# Substitutions in a minibinder against a probable cyclic pyranopterin monophosphate synthase

A lone tryptophan, the only one in the target sequence, marks a largely helical site on a probable cyclic pyranopterin monophosphate synthase from Methanopyri. The binder is a 74-residue minibinder with two main helices. All structures and outcomes described here are computational predictions, and none has been tested in the laboratory.

Target sequence: MTAGGRRMSMVDVTGKKEEIRIAEASGFLRLTEDGVNAVKSGESHPQGKGDPIEVAKVAAILAVKKTPELVPHCHPIKITGVDVDVEVLEDGVKMSVRVKSEGKTGVEMDALTGLVVGLVTLWDMVKYAEKDEEGQYPHTRIENVRVVEKIIKEKE

Starting binder sequence: GMSPLEIQTEEALEKVRQIAKEVHKEDFEALAAENGGFNEEDYQAELKEFMAMMNQLLDLLREVDAAIDDEMNQ

Predicted structure:
Amino acid sequence: MTAGGRRMSMVDVTGKKEEIRIAEASGFLRLTEDGVNAVKSGESHPQGKGDPIEVAKVAAILAVKKTPELVPHCHPIKITGVDVDVEVLEDGVKMSVRVKSEGKTGVEMDALTGLVVGLVTLWDMVKYAEKDEEGQYPHTRIENVRVVEKIIKEKE
Amino acid sequence: GMSPLEIQTEEALEKVRQIAKEVHKEDFEALAAENGGFNEEDYQAELKEFMAMMNQLLDLLREVDAAIDDEMNQ
Repeated sequence: MTAGGRRMSMVDVTGKKEEIRIAEASGFLRLTEDGVNAVKSGESHPQGKGDPIEVAKVAAILAVKKTPELVPHCHPIKITGVDVDVEVLEDGVKMSVRVKSEGKTGVEMDALTGLVVGLVTLWDMVKYAEKDEEGQYPHTRIENVRVVEKIIKEKE
Repeated sequence: GMSPLEIQTEEALEKVRQIAKEVHKEDFEALAAENGGFNEEDYQAELKEFMAMMNQLLDLLREVDAAIDDEMNQ
């Protein structure tokens, strides 16, 4: 504690005073039968874009890891875990992104960001199967985007 | 005019757009390394289509306002 308004160069490390915060976001990419088959094939794109599910999972994880750099916070957050789950259904793909962090603000936005980037990446990977002759996507939709879980715990 | 809440939502959506663009570039670079190297013209064409899809999704999220507001209201 210092009176007199002097500036100190020491940084207070407060990781032991922070909370563990977890958020999970979920959404659905509605596809045609052709789109679902493209997802299942794993290597269907002519330009060698890779496995749609794996590329989308990586994109979601990278997006979450970038959110602390781009979201203004009064307090920095530390992302300590990102889990992405993908379930292929008859009419599309369900994706869930779960973010675990240490910090003083919730990570719902971080989870939503990862989810959105992941779902759009998946759409991009299978767009050749969804695009009509006019370059439009008449049947492709992202739906049911929501935060499905939020947990706040004190650090042990 | 936009309300303060609408302004906060638009700022959050713009950050999501910027993150998506960066992630897309990293993905394109990784795939390009496996397929003969990075081509700037191909990247710009793919980016334009990717961002068009991204913008459509962000328009939908704007209509479902609650998904963005949770982070800003804590």

Each design is built from, and compared with, the best design so far. Substitutions always refer to the binder.

## Central positions of the two binder helices

The first design carries p.Val23Ala in helix 1. The starting binder cannot be placed reliably on the target, so the partners of its valine are unknown. As a result of the substitution, predicted affinity is lost. The placement stays uncertain, and although alanine offers less nonpolar surface, no contact is available to explain the loss. Val23 is retained.

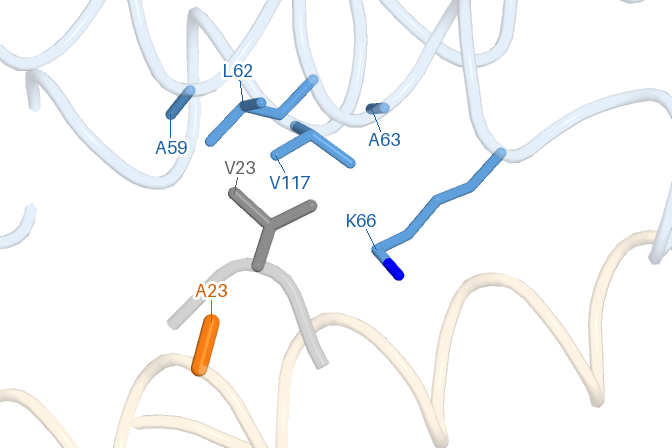
Binder p.Val23Ala is shown with the old side chain in gray, the new one in orange, and target Ala59, Leu62, Ala63, Lys66 and Val117 in blue. In every panel, a dashed line is a polar contact in that particular model; some don't hold up in repeat predictions, and the text doesn't count them.

In helix 2, p.Met53Ala shortens a methionine whose partners are likewise undefined. With this substitution, the complex is predicted to be less stable. No dependable arrangement emerges, so a need for the long nonpolar side chain is only an inference. The starting binder remains the best design so far.

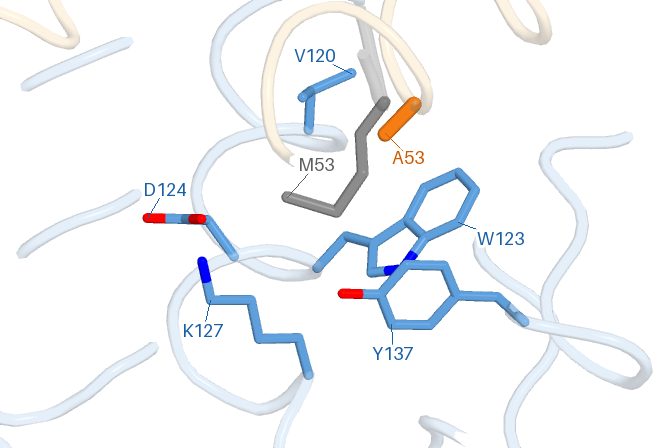
Binder p.Met53Ala is shown with target Val120, Trp123, Asp124, Lys127 and Tyr137.

At the same position, p.Met53Gln exchanges the thioether for a polar amide of similar reach. This is expected to weaken the complex, and Met53 stays. Contacts again cannot be assigned, but the alanine and glutamine results together suggest that the position needs nonpolar bulk, which length alone does not supply.

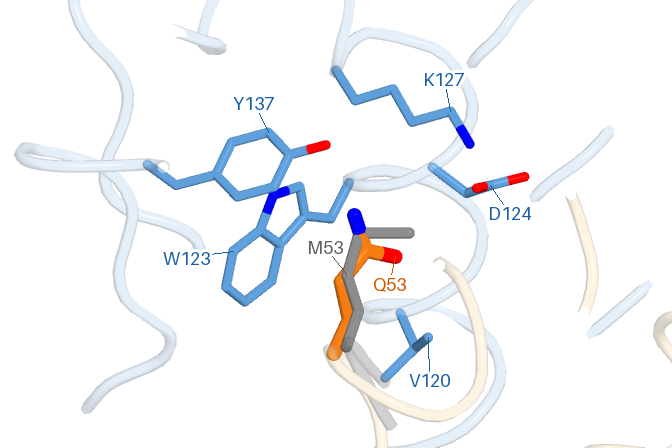
Binder p.Met53Gln is shown with target Val120, Trp123, Asp124, Lys127 and Tyr137.

The substitution p.Glu26Lys reverses a charge in helix 1, where the glutamate has no established partner. Weaker binding is computed, and Glu26 is kept. The binder's placement remains unsettled, so the contacts cannot confirm an electrostatic cause.

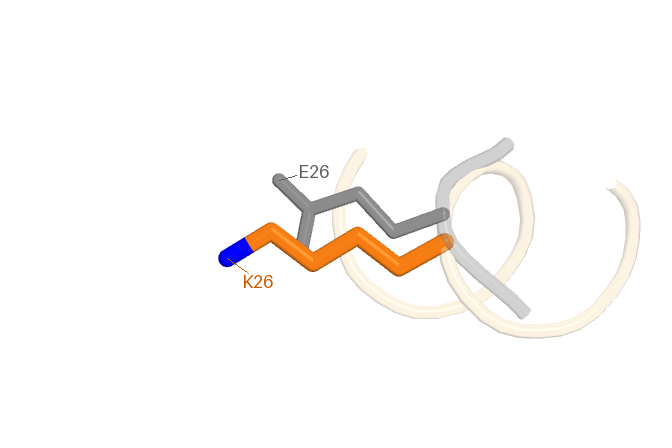
Binder p.Glu26Lys is shown with the old binder laid onto the new pose and no target residue near enough to draw.

The next design combines p.Glu46Asp and p.Ala67Val, both in helix 2 and both at positions without defined contacts. Together they bring a gain in predicted affinity and are carried forward. Binder Asp46 now forms a salt bridge with target Lys127, while lying near the like charge of target Asp124. Binder Val67 makes no consistent contact. The salt bridge may help seat the helix, but neither substitution is tested alone, so neither can be credited.

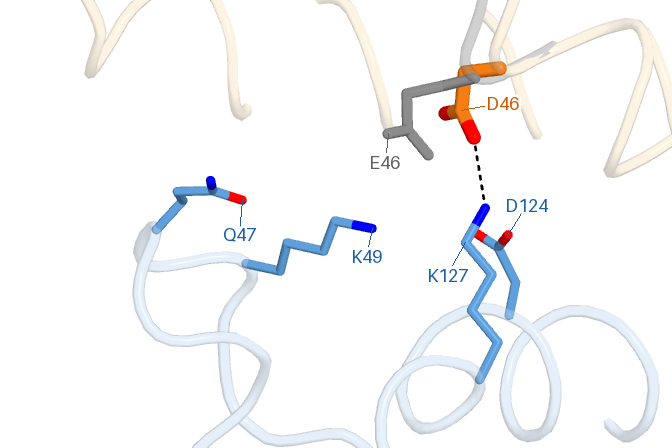
Binder p.Glu46Asp is shown with target Gln47, Lys49, Asp124 and Lys127.

## The surface around target Ala59

In helix 1, p.Asp27Val replaces an aspartate that only grazes target Val55, Ala59 and Thr121. With valine here, the modelled complex is far more stable, and this becomes the best design so far. Val27 rests against target Ala59. Binder Leu31 and Phe50 gain contact with target Val55 and Thr121, respectively, and binder Glu49 approaches the like-charged target Asp124. Binder Leu60 and Val64 lose target Ile142 and Leu112. A small hydrophobic group probably suits this mostly nonpolar patch better than a carboxylate, which is costly to strip of water.

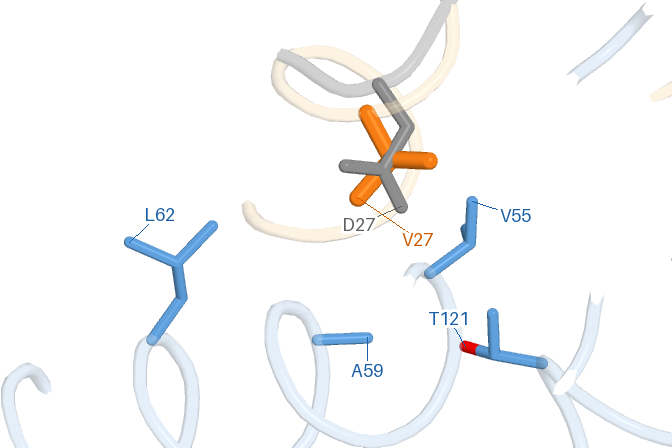
Binder p.Asp27Val is shown with target Val55, Ala59, Leu62 and Thr121.

## The charged edge at target Lys127

The substitution p.Glu49Asp shortens a helix 2 glutamate that lies along target Lys127, pairs with target Lys127 and Lys131, and sits near target Asp124. It is expected to leave the stability of the complex about the same. Asp49 keeps both salt bridges but gives up the packing against Lys127 and the close approach to Asp124, changes that may offset each other. Glu49 stays.

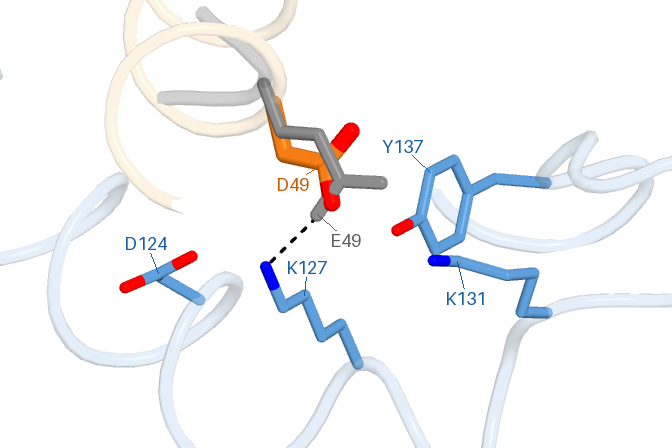
Binder p.Glu49Asp is shown with target Asp124, Lys127, Lys131 and Tyr137.

## The target loop from Leu70 to His73

In helix 1, p.Lys15Met removes the charge from a side chain that leans on target Leu70. Computed binding is essentially unaltered. Met15 touches target Leu70 and Val71, while binder Met54 and Leu61 reach target Val117 and Val145. These added contacts bring no clear advantage, and the substitution is not adopted.

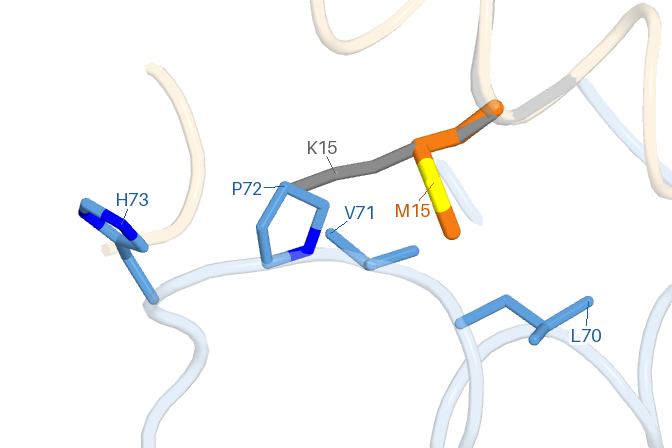
Binder p.Lys15Met is shown with target Leu70, Val71, Pro72 and His73.

With p.Lys15Thr, a short, branched, polar residue replaces the same lysine beside target Leu70. Predicted affinity is neither gained nor lost to any clear degree. Thr15 also meets target Leu70 and Val71. Since lysine, methionine and threonine fare alike, the position appears tolerant of both size and charge. Lys15 remains.

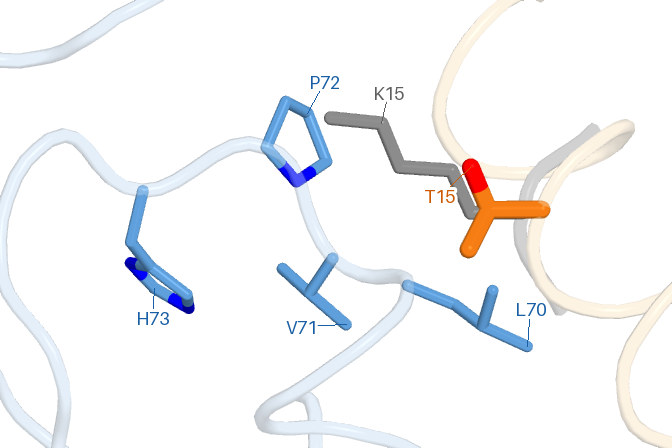
Binder p.Lys15Thr is shown with target Leu70, Val71, Pro72 and His73.

Near the end of helix 2, p.Asp69Leu replaces an aspartate with no persistent target contact. Once the binder acquires it, the complex is predicted to be more stable, and the leucine is carried forward. Leu69 only brushes target Pro72, but binder Asp65 now meets target Met109, and binder Ile68 meets target Glu108 and Met109. The benefit may be indirect, with leucine favoring the helix and the loss of charge letting it settle nearer the target.

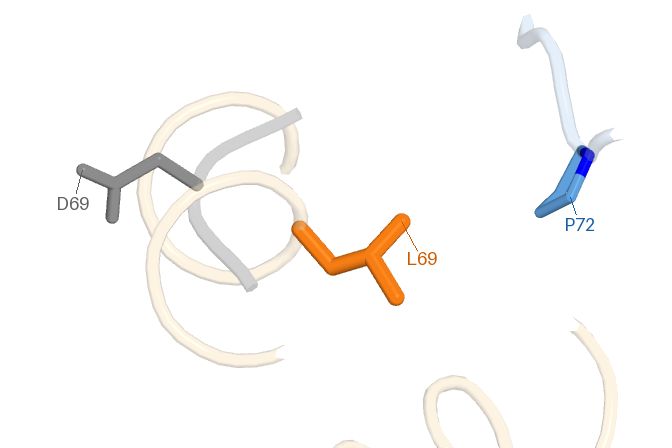
Binder p.Asp69Leu is shown with target Pro72.

## The helical face of the target

The substitution p.Val27Phe puts an aromatic ring in place of the valine that rests on target Ala59. It is expected to weaken the complex greatly, and Val27 is retained. Phe27 spreads over target Val55, Val58 and Ala59. However, binder Leu31 leaves target Val55, binder Asn35 loses its hydrogen bond to the backbone of target Gly48, and binder Asp46 loses a salt bridge to target Lys49. New contacts from binder Glu49 to target Tyr137 and binder Leu57 to target Val120 do not compensate. The ring is probably too bulky to fit without displacing its neighbors.

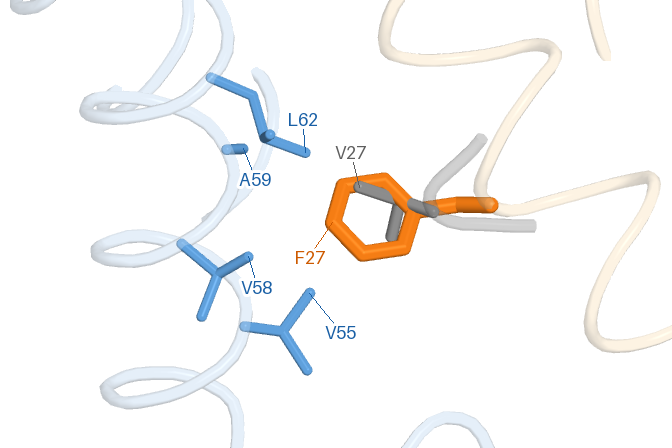
Binder p.Val27Phe is shown with target Val55, Val58, Ala59 and Leu62.

In helix 2, p.Phe50Leu replaces a ring that covers target Val120, Thr121 and Asp124. Weaker binding is computed, so Phe50 stays. Leu50 holds Val120 and Asp124 but no longer reaches Thr121. Binder Ile68 also loses target Met109, although binder Leu57 and Leu60 gain target Val120 and Ile142. The broader ring likely fills this stretch of the interface more completely.

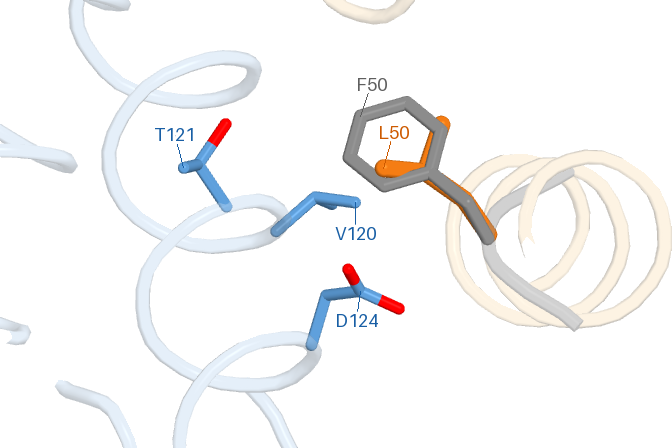
Binder p.Phe50Leu is shown with target Val120, Thr121 and Asp124.

In helix 1, p.Ile19Leu moves the branch point of a side chain nestled among target Ala63, Lys66, Thr67, Leu70 and Thr113. The result is a large loss of predicted affinity, and Ile19 is kept. Leu19 touches the same residues, and the only contact lost is the packing of binder Glu22 against target Lys66. This hardly explains so large an effect; the exact shape of isoleucine may matter.

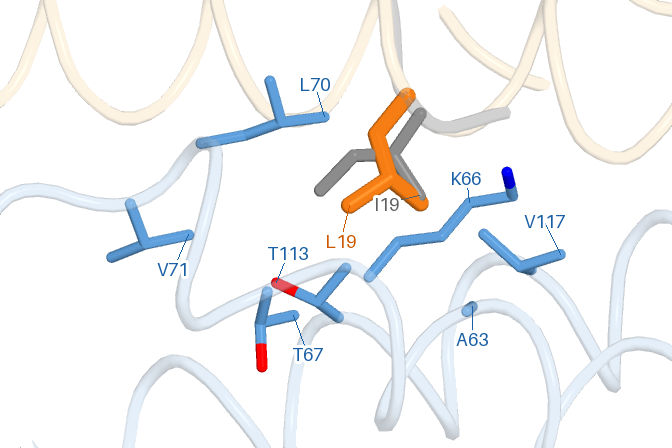
Binder p.Ile19Leu is shown with target Ala63, Lys66, Thr67, Leu70, Val71, Thr113 and Val117.

The substitution p.Met53Leu alters a methionine that, in the best design so far, lies against target Val120, Trp123, Asp124, Lys127 and Tyr137. With leucine, the modelled complex is about as stable as before, and Met53 stays. Leu53 keeps Val120, Trp123 and Tyr137. Binder Leu69 gains target Val71, while binder Ile19, Asp46 and Glu49 lose contacts with target Leu70, Lys49 and Lys127, respectively. Leucine plausibly supplies the nonpolar bulk that alanine and glutamine lack, though those two are tested in the starting binder.

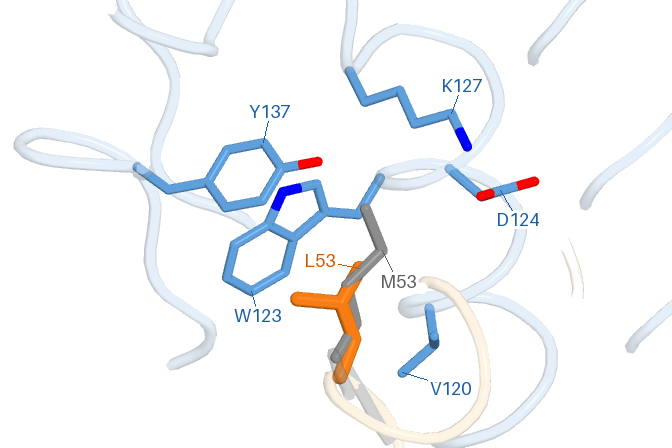
Binder p.Met53Leu is shown with target Val120, Trp123, Asp124, Lys127 and Tyr137.

## The patch around target Met109

In helix 2, p.Asp65Phe replaces an aspartate that sits against target Met109. This is expected to strengthen the complex, and it gives a new best design so far. Phe65 contacts target Met109 and Leu112, and binder Leu57 gains target Val120. An aromatic ring probably complements the methionine and leucine better than a charged group does.

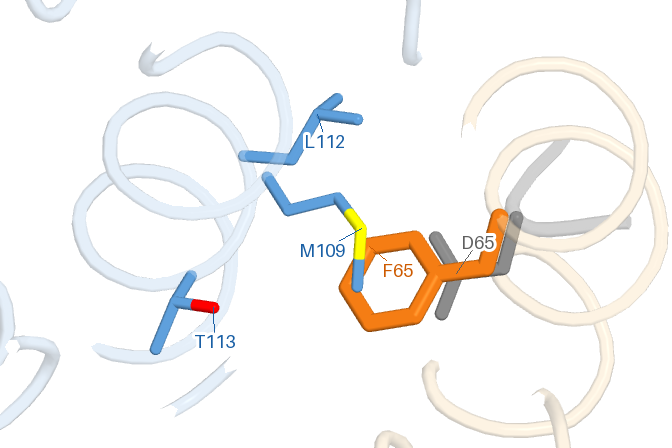
Binder p.Asp65Phe is shown with target Met109, Leu112 and Thr113.

Farther along the helix, p.Met72Lys changes a residue in only glancing contact with target Gly106 and Glu108. Computed binding is about unaltered, and the substitution is not adopted. Lys72 lies against target Val71 and donates a hydrogen bond to the backbone of target Gly106, while binder Ala12 parts from target Pro72. The gains and the loss may cancel.

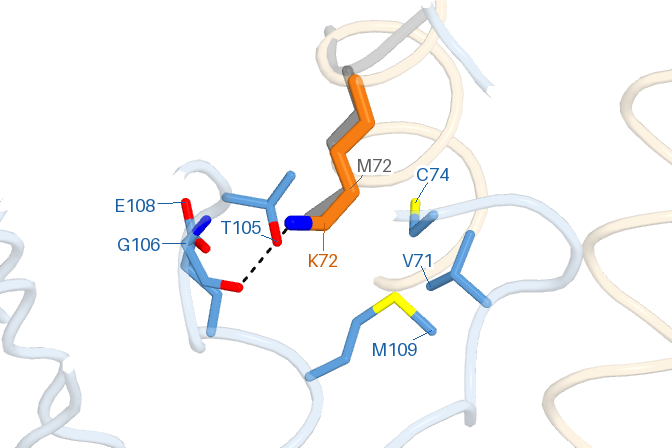
Binder p.Met72Lys is shown with target Val71, Cys74, Thr105, Gly106, Glu108 and Met109.

## The whole interface

The best design overall carries p.Asp27Val, p.Glu46Asp, p.Asp65Phe, p.Ala67Val and p.Asp69Leu. Its predicted binding is far better than that of the starting binder, and its interface is modelled with confidence.

Final binder sequence: GMSPLEIQTEEALEKVRQIAKEVHKEVFEALAAENGGFNEEDYQADLKEFMAMMNQLLDLLREVFAVILDEMNQ

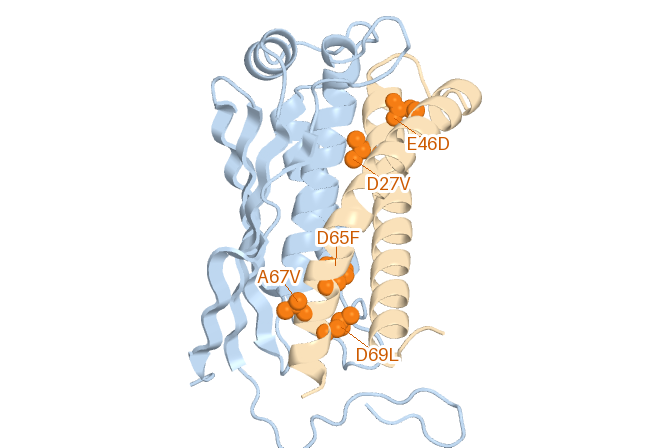
The final complex is shown with the target in pale blue, the binder in pale orange, and the side chains that differ from the start as orange spheres.

The predictions favor a closely fitted nonpolar core. On binder helix 1, this means isoleucine at position 19, against target Ala63, Thr67 and Thr113, and valine at 23, against target Ala59, Leu62 and Val117. Position 27 does best with the small hydrophobic valine, although it has no steady contact in the final model. Helix 2 is best served by phenylalanine at 50 over target Val120 and Thr121, methionine or leucine at 53 beside target Trp123, and phenylalanine at 65 and leucine at 69, both of which end up against target Met109.

Around this core, the favored design sets acidic residues against target lysines: binder Glu22 and Glu26 pair with Lys66, binder Asp46 with Lys127, and binder Glu49 with Lys127 and Lys131. Position 49 accepts either acid, and positions 15 and 72 tolerate the alternatives tried. The predictions disfavor aspartate at binder positions 27, 65 and 69, lysine at 26, a bulky ring at 27, alanine at 23, alanine or glutamine at 53, and even the seemingly conservative leucine at 19 or 50.